# Reading an antibody interface on UDP-glucose 4-epimerase

The surface this antibody covers is made mostly of β-strands, where nonpolar side chains lie among serines, threonines and charged groups. It belongs to a Paraburkholderia UDP-glucose 4-epimerase, and the sequence may represent just one domain. All the structures and binding effects we discuss are computed, not measured.

Target: MSLNGTISGAAWTVIAETVPAPQGGFGCRIHVSYAPPEAQFTREFTHHSTFENETTAILEGLREGVLWVELKTRRAFHM

Starting antibody Fv: VH: DVQLQESGPSLVKPSQTLSLTCSVTGDSVSSGQWSWIRKFPGNRLEYMGYVLAGGSAYYNPSLKSRISITRDTSKNQYYLDLNSVTTEDTATYYCANFFLDYWGQGTLVTVSA VL: DIVLTQSPATLSVTPGNSVSLSCRASQSDDGNLHWYQQKSHESPRLLIKYVTSRMSGIPSRFSGSGSGTDFTLSINSVETEDFGMYFCQQRRNFRVTFGGGTKLEIK

Structure prediction before any mutation:
């Protein structure tokens, strides 16, 4: 089974999963949900890099997703 | 390994609420994302929704006014409530993880007067 | 939502022969297309994720291909255990849809 990971806070969730890379190694698909009381924002994207190691792909994917949440709202990271 | 098991009534009357439980072993409900799917007579699959690790739920728009997916992390379970059912809600209901690679065995629910 | 159209609805084959099952998406899903097998009285089983990536334990006679909106599941030398329903599935922005399915049956 492919490796995956989740990190979350109040009103947000970041999910990372490994995906095939055409040239070998591992890509990472990132799923971001940010749902403050009045709106829900979602985004999916593939990490800009590929990785030799599944664990590294997941950790870097989670980091990228959390940066995305931070850029959308600084309030989410004060918690 | 992750295992999921549906439980609940097999027969529900029209206009009532269909309530199902998914019991999860081998993983924590609080740290994952968990789904409900149903298969109608005639083999059509419909994704119903999920609950996310952050606590938010995500519902198929066709069901949004009638569906609720919740969880009880102390029991390591999550739940489906489908309000105001009709005979068209007769289906086999499955729980599954977010990535849809782990599924429960399914439970047939018949809606009949 | 993305509509997935599978064809044919039913495919009759003699064991040992090869088949191809089609799935067409109403719009591109960035390769987020997956294939499931469901045999009678069983839950769906994930065969292939992300168009081409075969799951562990799935026989090499199963392969996936395609891009854009047109995708194919190929089964080389069908075995009797392969008969059942096959579904494609996609996810876009947390929304999931399934194709209508192809029934693979013995000729």
């Amino acid at each position: 089974m492919s490796l995956n990971g989740t990190i979350s806070g109040a009103a947000w969730t970041v999910i990372a999963e490994t995906v095939p890379a055409p040239q070998g190694g591992f890509g990472c698909r990132i799923h971001v949900s940010y749902a403050p009381p009045e709106a829900q924002f979602t985004r999916e994207f593939t990490h800009h890099s590929t990785f030799e190691n599944e664990t590294t792909a997941i950790l870097e994917g989670l980091r990228e997703g959390v940066l995305w949440v931070e850029l959308k709202t600084r309030r989410a990271f004060h918690m | 390994d992750v295992q999921l098991q549906e439980s609940g009534p097999s027969l529900v009357k029209p206009s009532q609420t269909l309530s199902l439980t998914c019991s999860v072993t081998g993983d924590s409900v609080s740290s994952g994302q968990w789904s409900w799917i149903r298969k109608f007579p005639g083999n059509r699959l419909e994704y119903m929704g999920y609950v996310l690790a952050g606590g938010s739920a995500y519902y198929n728009p066709s069901l949004k006014s009638r569906i609720s997916i919740t969880r009880d992390t102390s029991k390591n379970q999550y739940y489906l409530d489908l309000n105001s059912v009709t005979t068209e809600d007769t289906a086999t209901y499955y729980c599954a993880n977010f990535f849809l690679d782990y599924w429960g065995q399914g439970t047939l629910v018949t809606v009949s007067a | 939502d993305i509509v997935l159209t599978q064809s044919p609805a039913t495919l009759s084959v003699t064991p040992g022969n090869s088949v191809s099952l089609s799935c067409r998406a109403s719009q591109s899903d960035d390769g987020n297309l997956h294939w499931y097998q469901q045999k009678s009285h069983e839950s769906p089983r994930l065969l292939i994720k992300y168009v081409t990536s075969r799951m562990s334990g799935i026989p090499s006679r199963f392969s996936g291909s395609g891009s854009g909106t047109d995708f194919t599941l190929s089964i080389n030398s069908v075995e009797t255990e392969d008969f059942g329903m096959y579904f494609c599935q996609q996810r876009r922005n947390f929304r999931v849809t399934f194709g209508g399915g192809t029934k693979l049956e013995i000729k």

Binder residues carry HC for heavy chain or LC for light chain; unprefixed residues are the target's. Numbering runs sequentially along each chain.

In the starting model, our current lead, HC Phe98 and HC Phe99 rest against Ile15, while LC Phe94 lies across His31, Val32, Ser33 and Thr42. LC Tyr50 hydrogen-bonds to Glu17, and LC Asp30 forms a salt bridge with Arg29. Each mutant is built on the current lead, and its mutations are kept only if it improves on that lead.

## LC p.Lys49Tyr + LC p.Arg91Thr

What consequence does this pair have for binding? Predicted binding becomes much weaker. In the lead, framework residue LC Lys49 hydrogen-bonds to Ser2, and LC Arg91 in CDR-L3 grazes His31 and Glu44. The mutant cannot be placed reliably on the target. Removing two positive charges facing a glutamate-bearing surface may hurt, but we cannot separate the mutations.

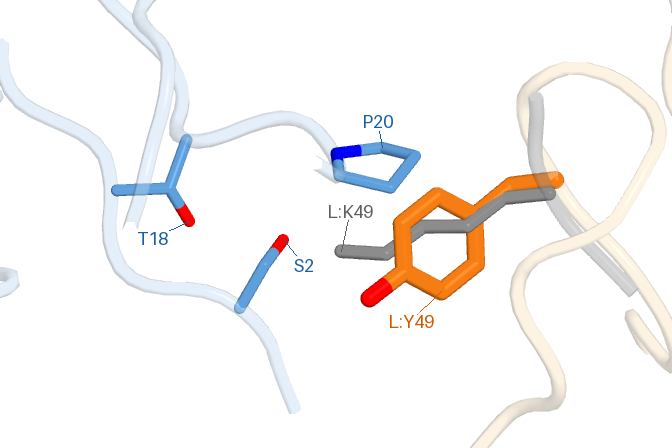
LC p.Lys49Tyr overlaid on the lead's pose, with the old side chain gray, the new one orange, and target Ser2, Thr18 and Pro20 blue. Each close-up shows one of several predicted models, with close polar atoms joined by dashes; the text follows the consensus of the predictions, so the two can differ.

## HC p.Leu52Trp + LC p.Arg91Leu

Do these mutations render the antibody less effective at binding? Yes, it is predicted to be less effective. HC Trp52 in CDR-H2 rests on Thr13 as leucine did, so its bulk finds no new partner. LC Leu91 gives up the light touch on Glu44. Elsewhere, hydrogen bonds form to Arg29 and His31, but they apparently fail to offset losses that include the LC Asp30 salt bridge.

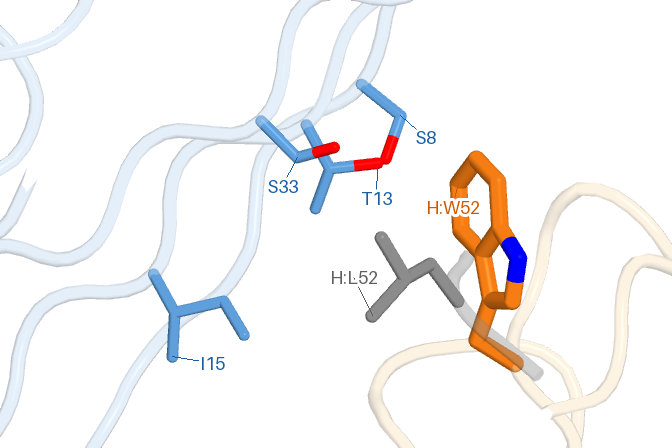
HC p.Leu52Trp with target Ser8, Thr13, Ile15 and Ser33.

## HC p.Phe99Leu + LC p.Phe94His

Is this mutant a better binder, a worse one, or equivalent? About equivalent, by prediction. HC Leu99 in CDR-H3 keeps Asn4, Ile15 and Glu17 and adds His31, whereas the more polar LC His94 in CDR-L3 retains only Thr42. The pose shifts, with HC Gln33 switching its hydrogen bond from Thr6 to Ser33. Such rearrangements may compensate for the lost packing.

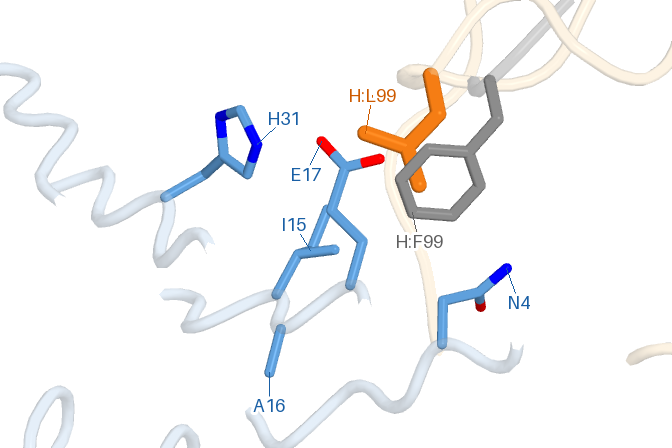
HC p.Phe99Leu with target Asn4, Ile15, Glu17 and His31.

## HC p.Ala53Pro

What does proline here do to binding? Modelled binding becomes far weaker. HC Ala53 in CDR-H2 only brushes Thr6, Ser8 and Thr13, yet the mutant has no dependable pose. Proline restricts the backbone and removes an amide hydrogen, so it may distort the loop.

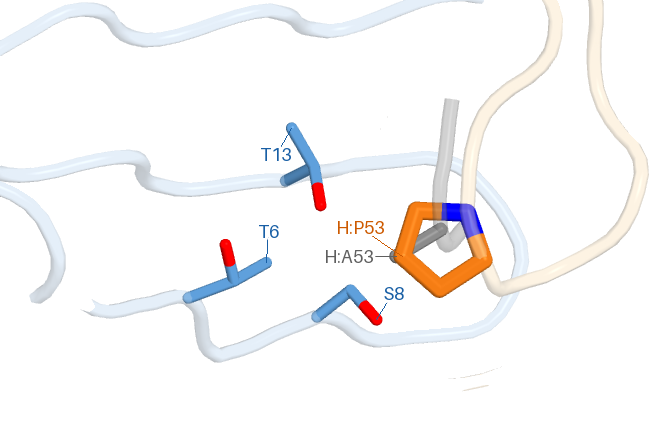
HC p.Ala53Pro beside target Thr6, Ser8 and Thr13.

## HC p.Asp101Val

Does this valine make the binder less effective? Yes, in the prediction. HC Asp101 in CDR-H3 lies against Met1, while valine holds no consistent target contact. A nearby methionine evidently does not guarantee that a hydrophobic replacement will pack.

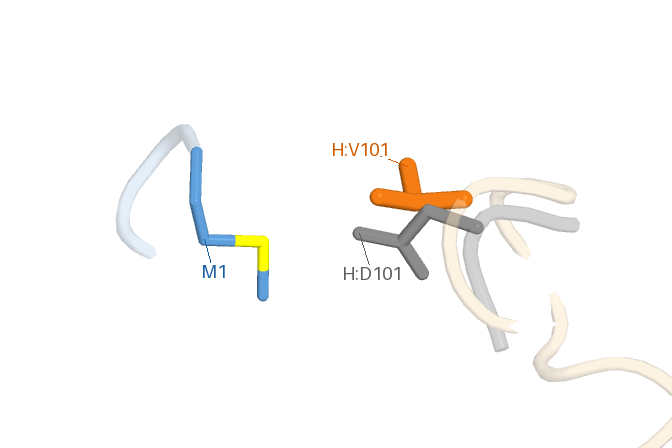
HC p.Asp101Val beside target Met1.

## HC p.Phe99Leu + LC p.Asn93Asp

How would you rate this pair: better, worse or equivalent? A worse binder, as computed. HC Leu99 this time loses Ile15. In CDR-L3, LC Asn93 used its backbone to bond with Glu44; aspartate bonds to that residue's backbone but brings two negative charges close. Either lost packing or repulsion could contribute.

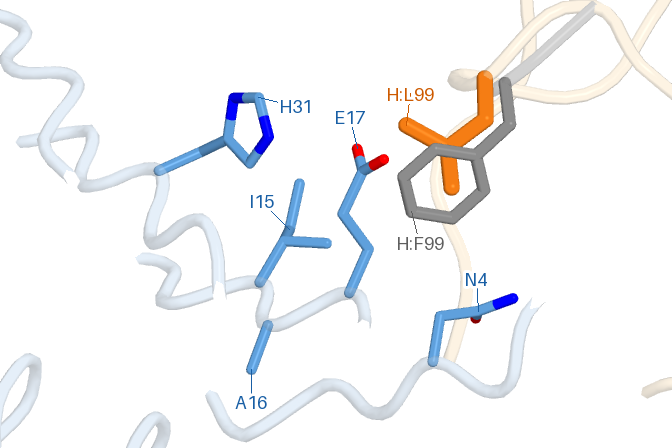
HC p.Phe99Leu among target Asn4, Ile15, Ala16 and Glu17.

## LC p.Asn32Ser + LC p.Arg92His

What happens to binding with these two mutations? It is predicted to become stronger, and this mutant becomes the current lead. LC Asn32 in CDR-L1 hardly reached Arg29, whereas the shorter serine hydrogen-bonds to it. LC position 92 skims Glu44 before and after. The new bond is a plausible explanation, though neither mutation is tested alone.

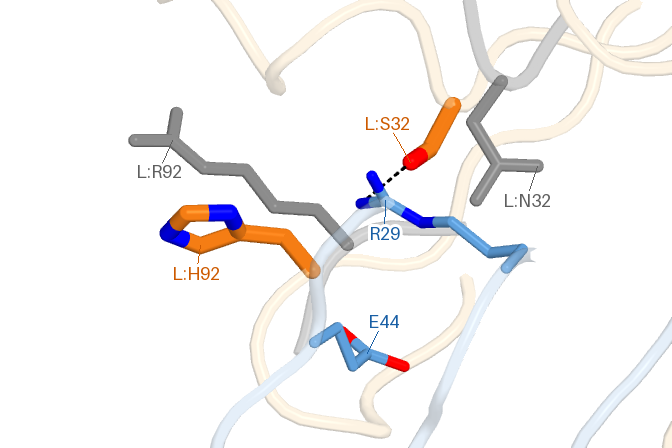
LC p.Asn32Ser + LC p.Arg92His with target Arg29 and Glu44.

## HC p.Gly54Ser + HC p.Ser56Asn

Does this CDR-H2 pair leave the binder less effective? No, it is modelled as more effective, and both mutations join the lead. HC Ser54 keeps glycine's backbone hydrogen bond to Thr13 and adds another through its hydroxyl. HC Asn56 remains peripheral, brushing Trp12 as well as Ala11 and Ala35. The extra bond may help, but the credit belongs to the pair.

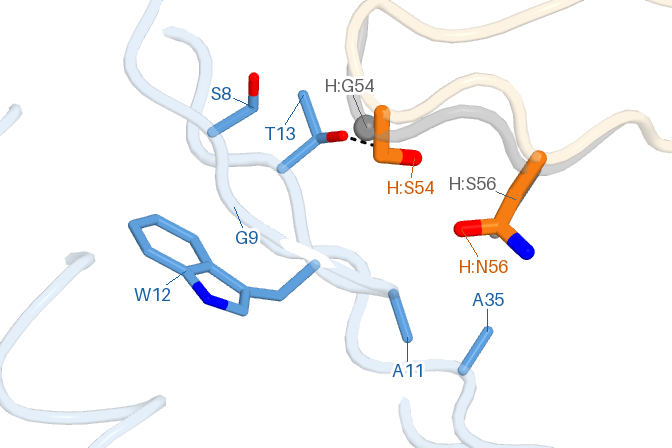
HC p.Gly54Ser + HC p.Ser56Asn with target Ala11, Trp12, Thr13 and Ala35.

## HC p.Phe98Leu + LC p.Tyr50Ala

Better, worse or equivalent with these replacements? A far worse binder, the prediction says. In the lead, HC Phe98 covers Ile15 and His31, while LC Tyr50 in CDR-L2 bonds to Glu17 and lies against Glu17, Val19 and Arg29. Without the two rings no credible pose emerges, perhaps because smaller side chains cannot span these strands.

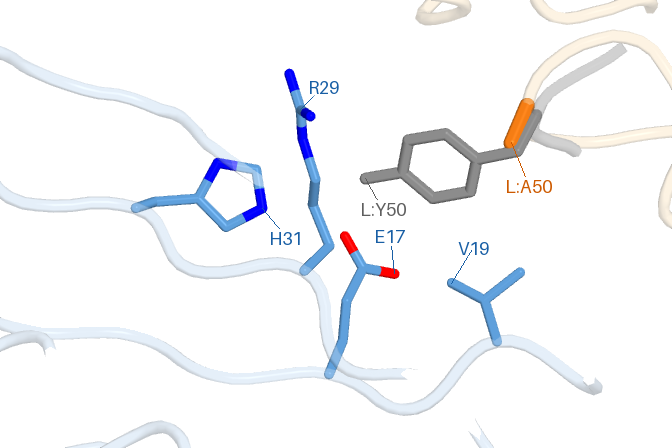
LC p.Tyr50Ala overlaid on the lead's pose, with target Glu17, Val19, Arg29 and His31.

## HC p.Ala53Thr

How does threonine here affect binding? Computed binding becomes weaker. Unlike alanine, it packs against Thr6 and hydrogen-bonds to Ser8, but neighboring HC Ser54 loses its side-chain bond to Thr13. The branched residue may nudge the loop, so that local gains carry a cost next door.

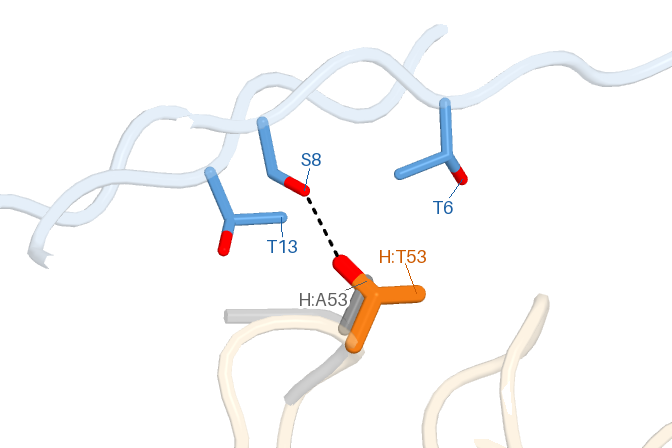
HC p.Ala53Thr with target Thr6, Ser8 and Thr13.

## LC p.Ser32Met + LC p.Lys49Tyr

Is the antibody less effective with this pair? Yes, it is predicted to bind far less well. LC Ser32 now only grazes Arg29 in the lead, while LC Lys49 bonds to Ser2 and the Thr18 backbone. The bulkier mutant has no trustworthy pose. Both mutants carrying LC Tyr49 share that fate, which casts suspicion on it without isolating it.

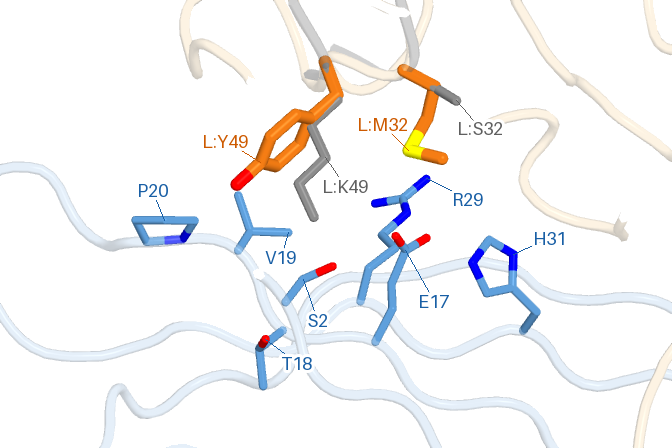
LC p.Ser32Met + LC p.Lys49Tyr overlaid on the lead's pose, with target Ser2, Glu17, Thr18 and Arg29.

## LC p.Asn93Asp

Consider this aspartate alone: better, worse or equivalent? Predicted binding is roughly equivalent, so the lead stands. The backbone bond to Glu44 survives, and a hydrogen bond to Thr42 appears. That gain may balance the cost of placing an acid near a glutamate.

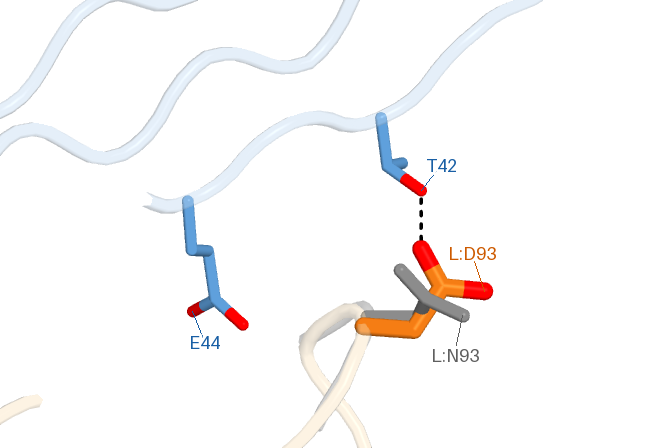
LC p.Asn93Asp with target Thr42 and Glu44.

## LC p.Tyr50Phe + LC p.Phe94Leu

What consequence do these substitutions have? Binding is expected to become much weaker. LC Phe50 preserves the packing but lacks the hydroxyl that bonded to Glu17. LC Leu94 keeps only Thr42, surrendering His31, Val32, Ser33 and Glu44, and LC Lys49 loses its bond to Thr18. Polar and packing losses may both matter.

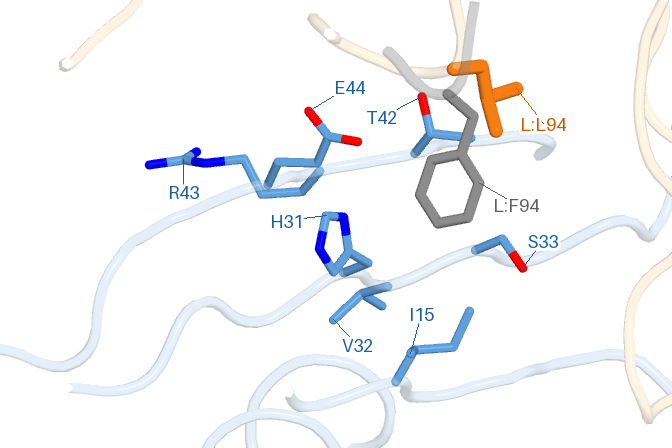
LC p.Phe94Leu with target His31, Val32, Ser33, Thr42 and Glu44.

## LC p.Arg91Ile

Does isoleucine here render the binder less effective? Yes, drastically so in the model. LC Arg91 rests against Glu44 in the current lead, and this single replacement leaves the pose uncertain. A long, positive side chain probably suits that acidic neighbor better than a branched hydrocarbon does.

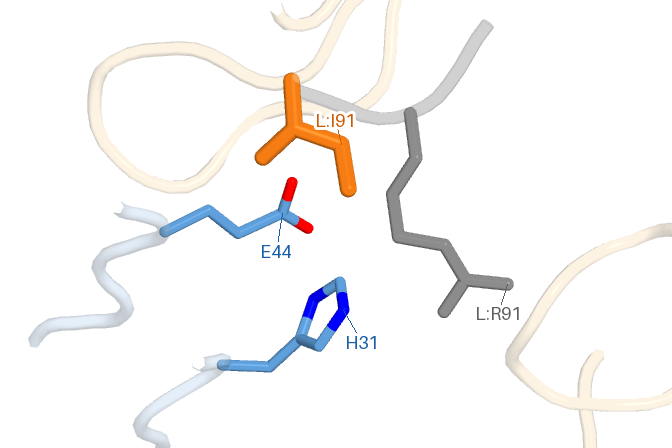
LC p.Arg91Ile with target His31 and Glu44.

## HC p.Asn56Lys

Does lysine give a better, worse or equivalent binder? A better one, by prediction, and it becomes the current lead. Where asparagine made only glancing contacts, HC Lys56 packs against Ala35, plausibly through its long aliphatic stem. HC Tyr58 also settles against Gln40 and LC Asn93 bonds to Thr42, although HC Ser54 loses its side-chain bond to Thr13.

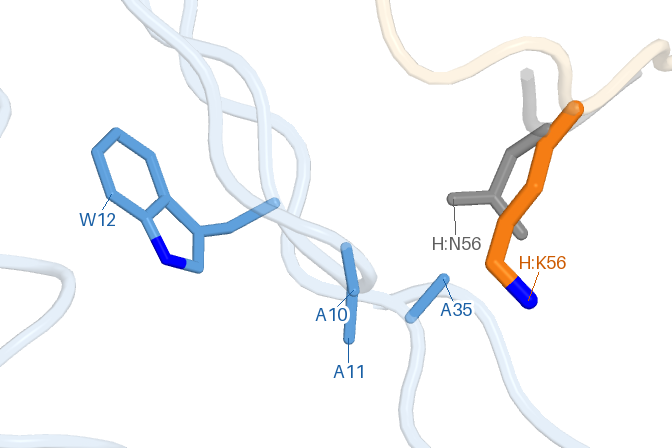
HC p.Asn56Lys with target Ala10, Ala11, Trp12 and Ala35.

## HC p.Tyr58Phe + LC p.His92Tyr

What do these ring exchanges do to binding? Predicted binding becomes far weaker. HC Phe58 in CDR-H2 scarcely reaches Gln40, and LC Tyr92 touches Glu44 as lightly as histidine did. HC Tyr50 loses its hydrogen bond to Gln40, and LC Asn93 trades its side-chain bond to Thr42 for a backbone one. LC Ser32 regains its bond to Arg29, apparently too little to compensate.

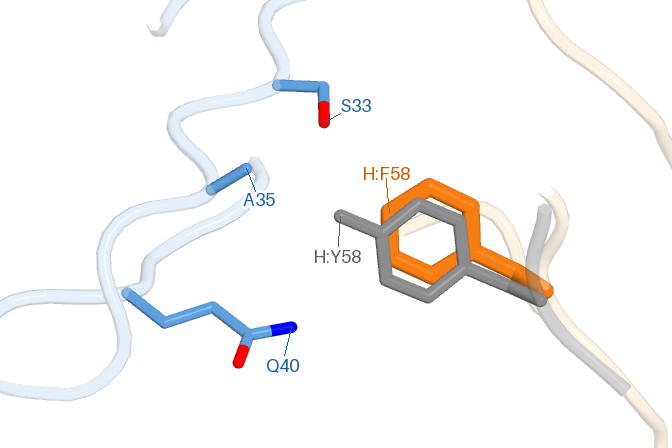
HC p.Tyr58Phe with target Ser33, Ala35 and Gln40.

## HC p.Tyr58Phe + LC p.Asn93Asp

Does this combination make the binder less effective? Yes, much less, as computed. HC Phe58 keeps its packing against Gln40, yet the HC Tyr50 bond to that residue disappears again. LC Asp93, tolerated in an earlier lead, now loses the bonds to Thr42 and Glu44. A mutation's effect can apparently depend on its company.

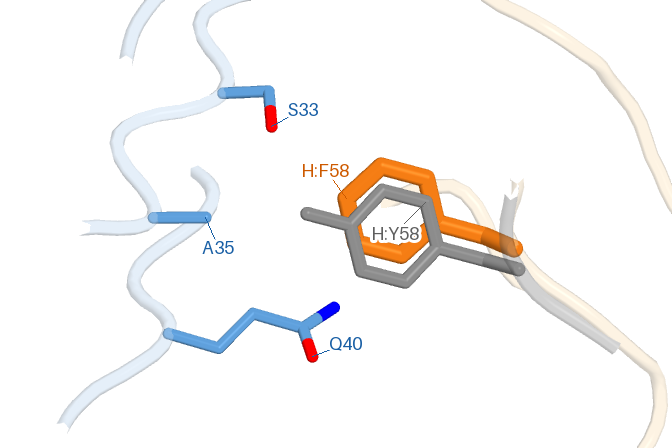
HC p.Tyr58Phe beside target Ser33, Ala35 and Gln40.

## HC p.Ala53Ser + HC p.Tyr58Phe

Evaluate this pair: better, worse or equivalent? A far worse binder is predicted. HC Ser53 gains a hydrogen bond to Ser8, and HC Phe58 still lies against Gln40, but the HC Tyr50 bond is gone. All three mutants carrying HC Phe58 lose it, suggesting that the HC Tyr58 hydroxyl helps organize this corner, although its removal is never tested alone.

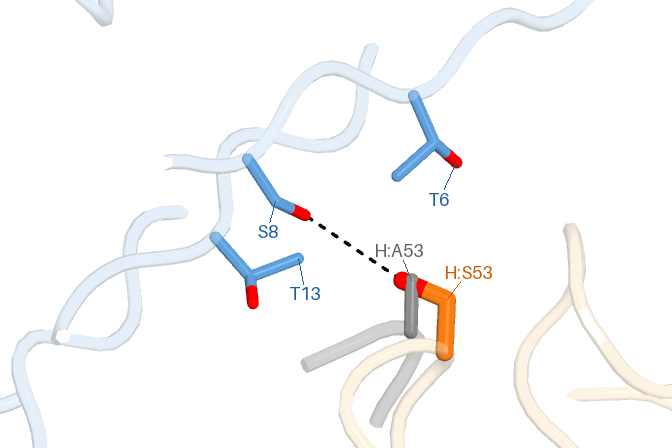
HC p.Ala53Ser with target Thr6, Ser8 and Thr13.

## LC p.Asn32Ser + LC p.Arg92His + HC p.Gly54Ser + HC p.Ser56Lys

The best design carries these four changes, with HC position 56 reaching lysine by way of asparagine. It is predicted to bind far better than the start, and its interface is modelled with confidence.

Final design: VH: DVQLQESGPSLVKPSQTLSLTCSVTGDSVSSGQWSWIRKFPGNRLEYMGYVLASGKAYYNPSLKSRISITRDTSKNQYYLDLNSVTTEDTATYYCANFFLDYWGQGTLVTVSA VL: DIVLTQSPATLSVTPGNSVSLSCRASQSDDGSLHWYQQKSHESPRLLIKYVTSRMSGIPSRFSGSGSGTDFTLSINSVETEDFGMYFCQQRHNFRVTFGGGTKLEIK

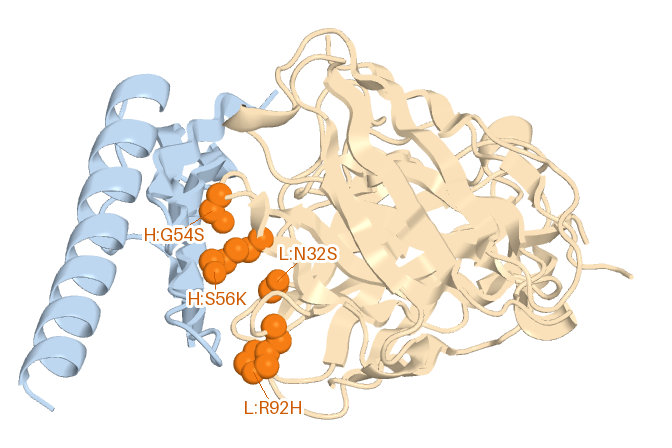
The whole final complex, with the target pale blue, the binder pale orange and side chains that differ from the start as orange spheres.

## What does this target want?

The predictions favor broad aromatic coverage of the strands: HC Phe98 and HC Phe99 around Ile15, LC Tyr50 over Val19 with its hydroxyl on Glu17, and LC Phe94 spanning His31 and Thr42. Leucine at HC 99 with histidine at LC 94 is tolerated, but brings no gain.

Around those rings they favor complementary charges, with LC Lys49 at Glu17, LC Arg91 at Glu44 and LC Asp30 at Arg29. Polar side chains complete the rim: HC Gln33 bonds to Thr6, LC Asn93 to Thr42, and HC Tyr50 to Gln40, which HC Tyr58 also contacts. The modelled gains come from peripheral positions, through small serines at LC 32 and HC 54, each introduced with a partner mutation, and a long lysine at HC 56.

The predictions argue against enlarging HC Ala53, putting hydrophobic residues at LC 91 or HC 101, and combinations that place tyrosine at LC 49 or strip the hydroxyl from LC Tyr50 or HC Tyr58. They favor keeping the central rings and charge partners while adjusting the edges, and judging each new contact by what changes around it.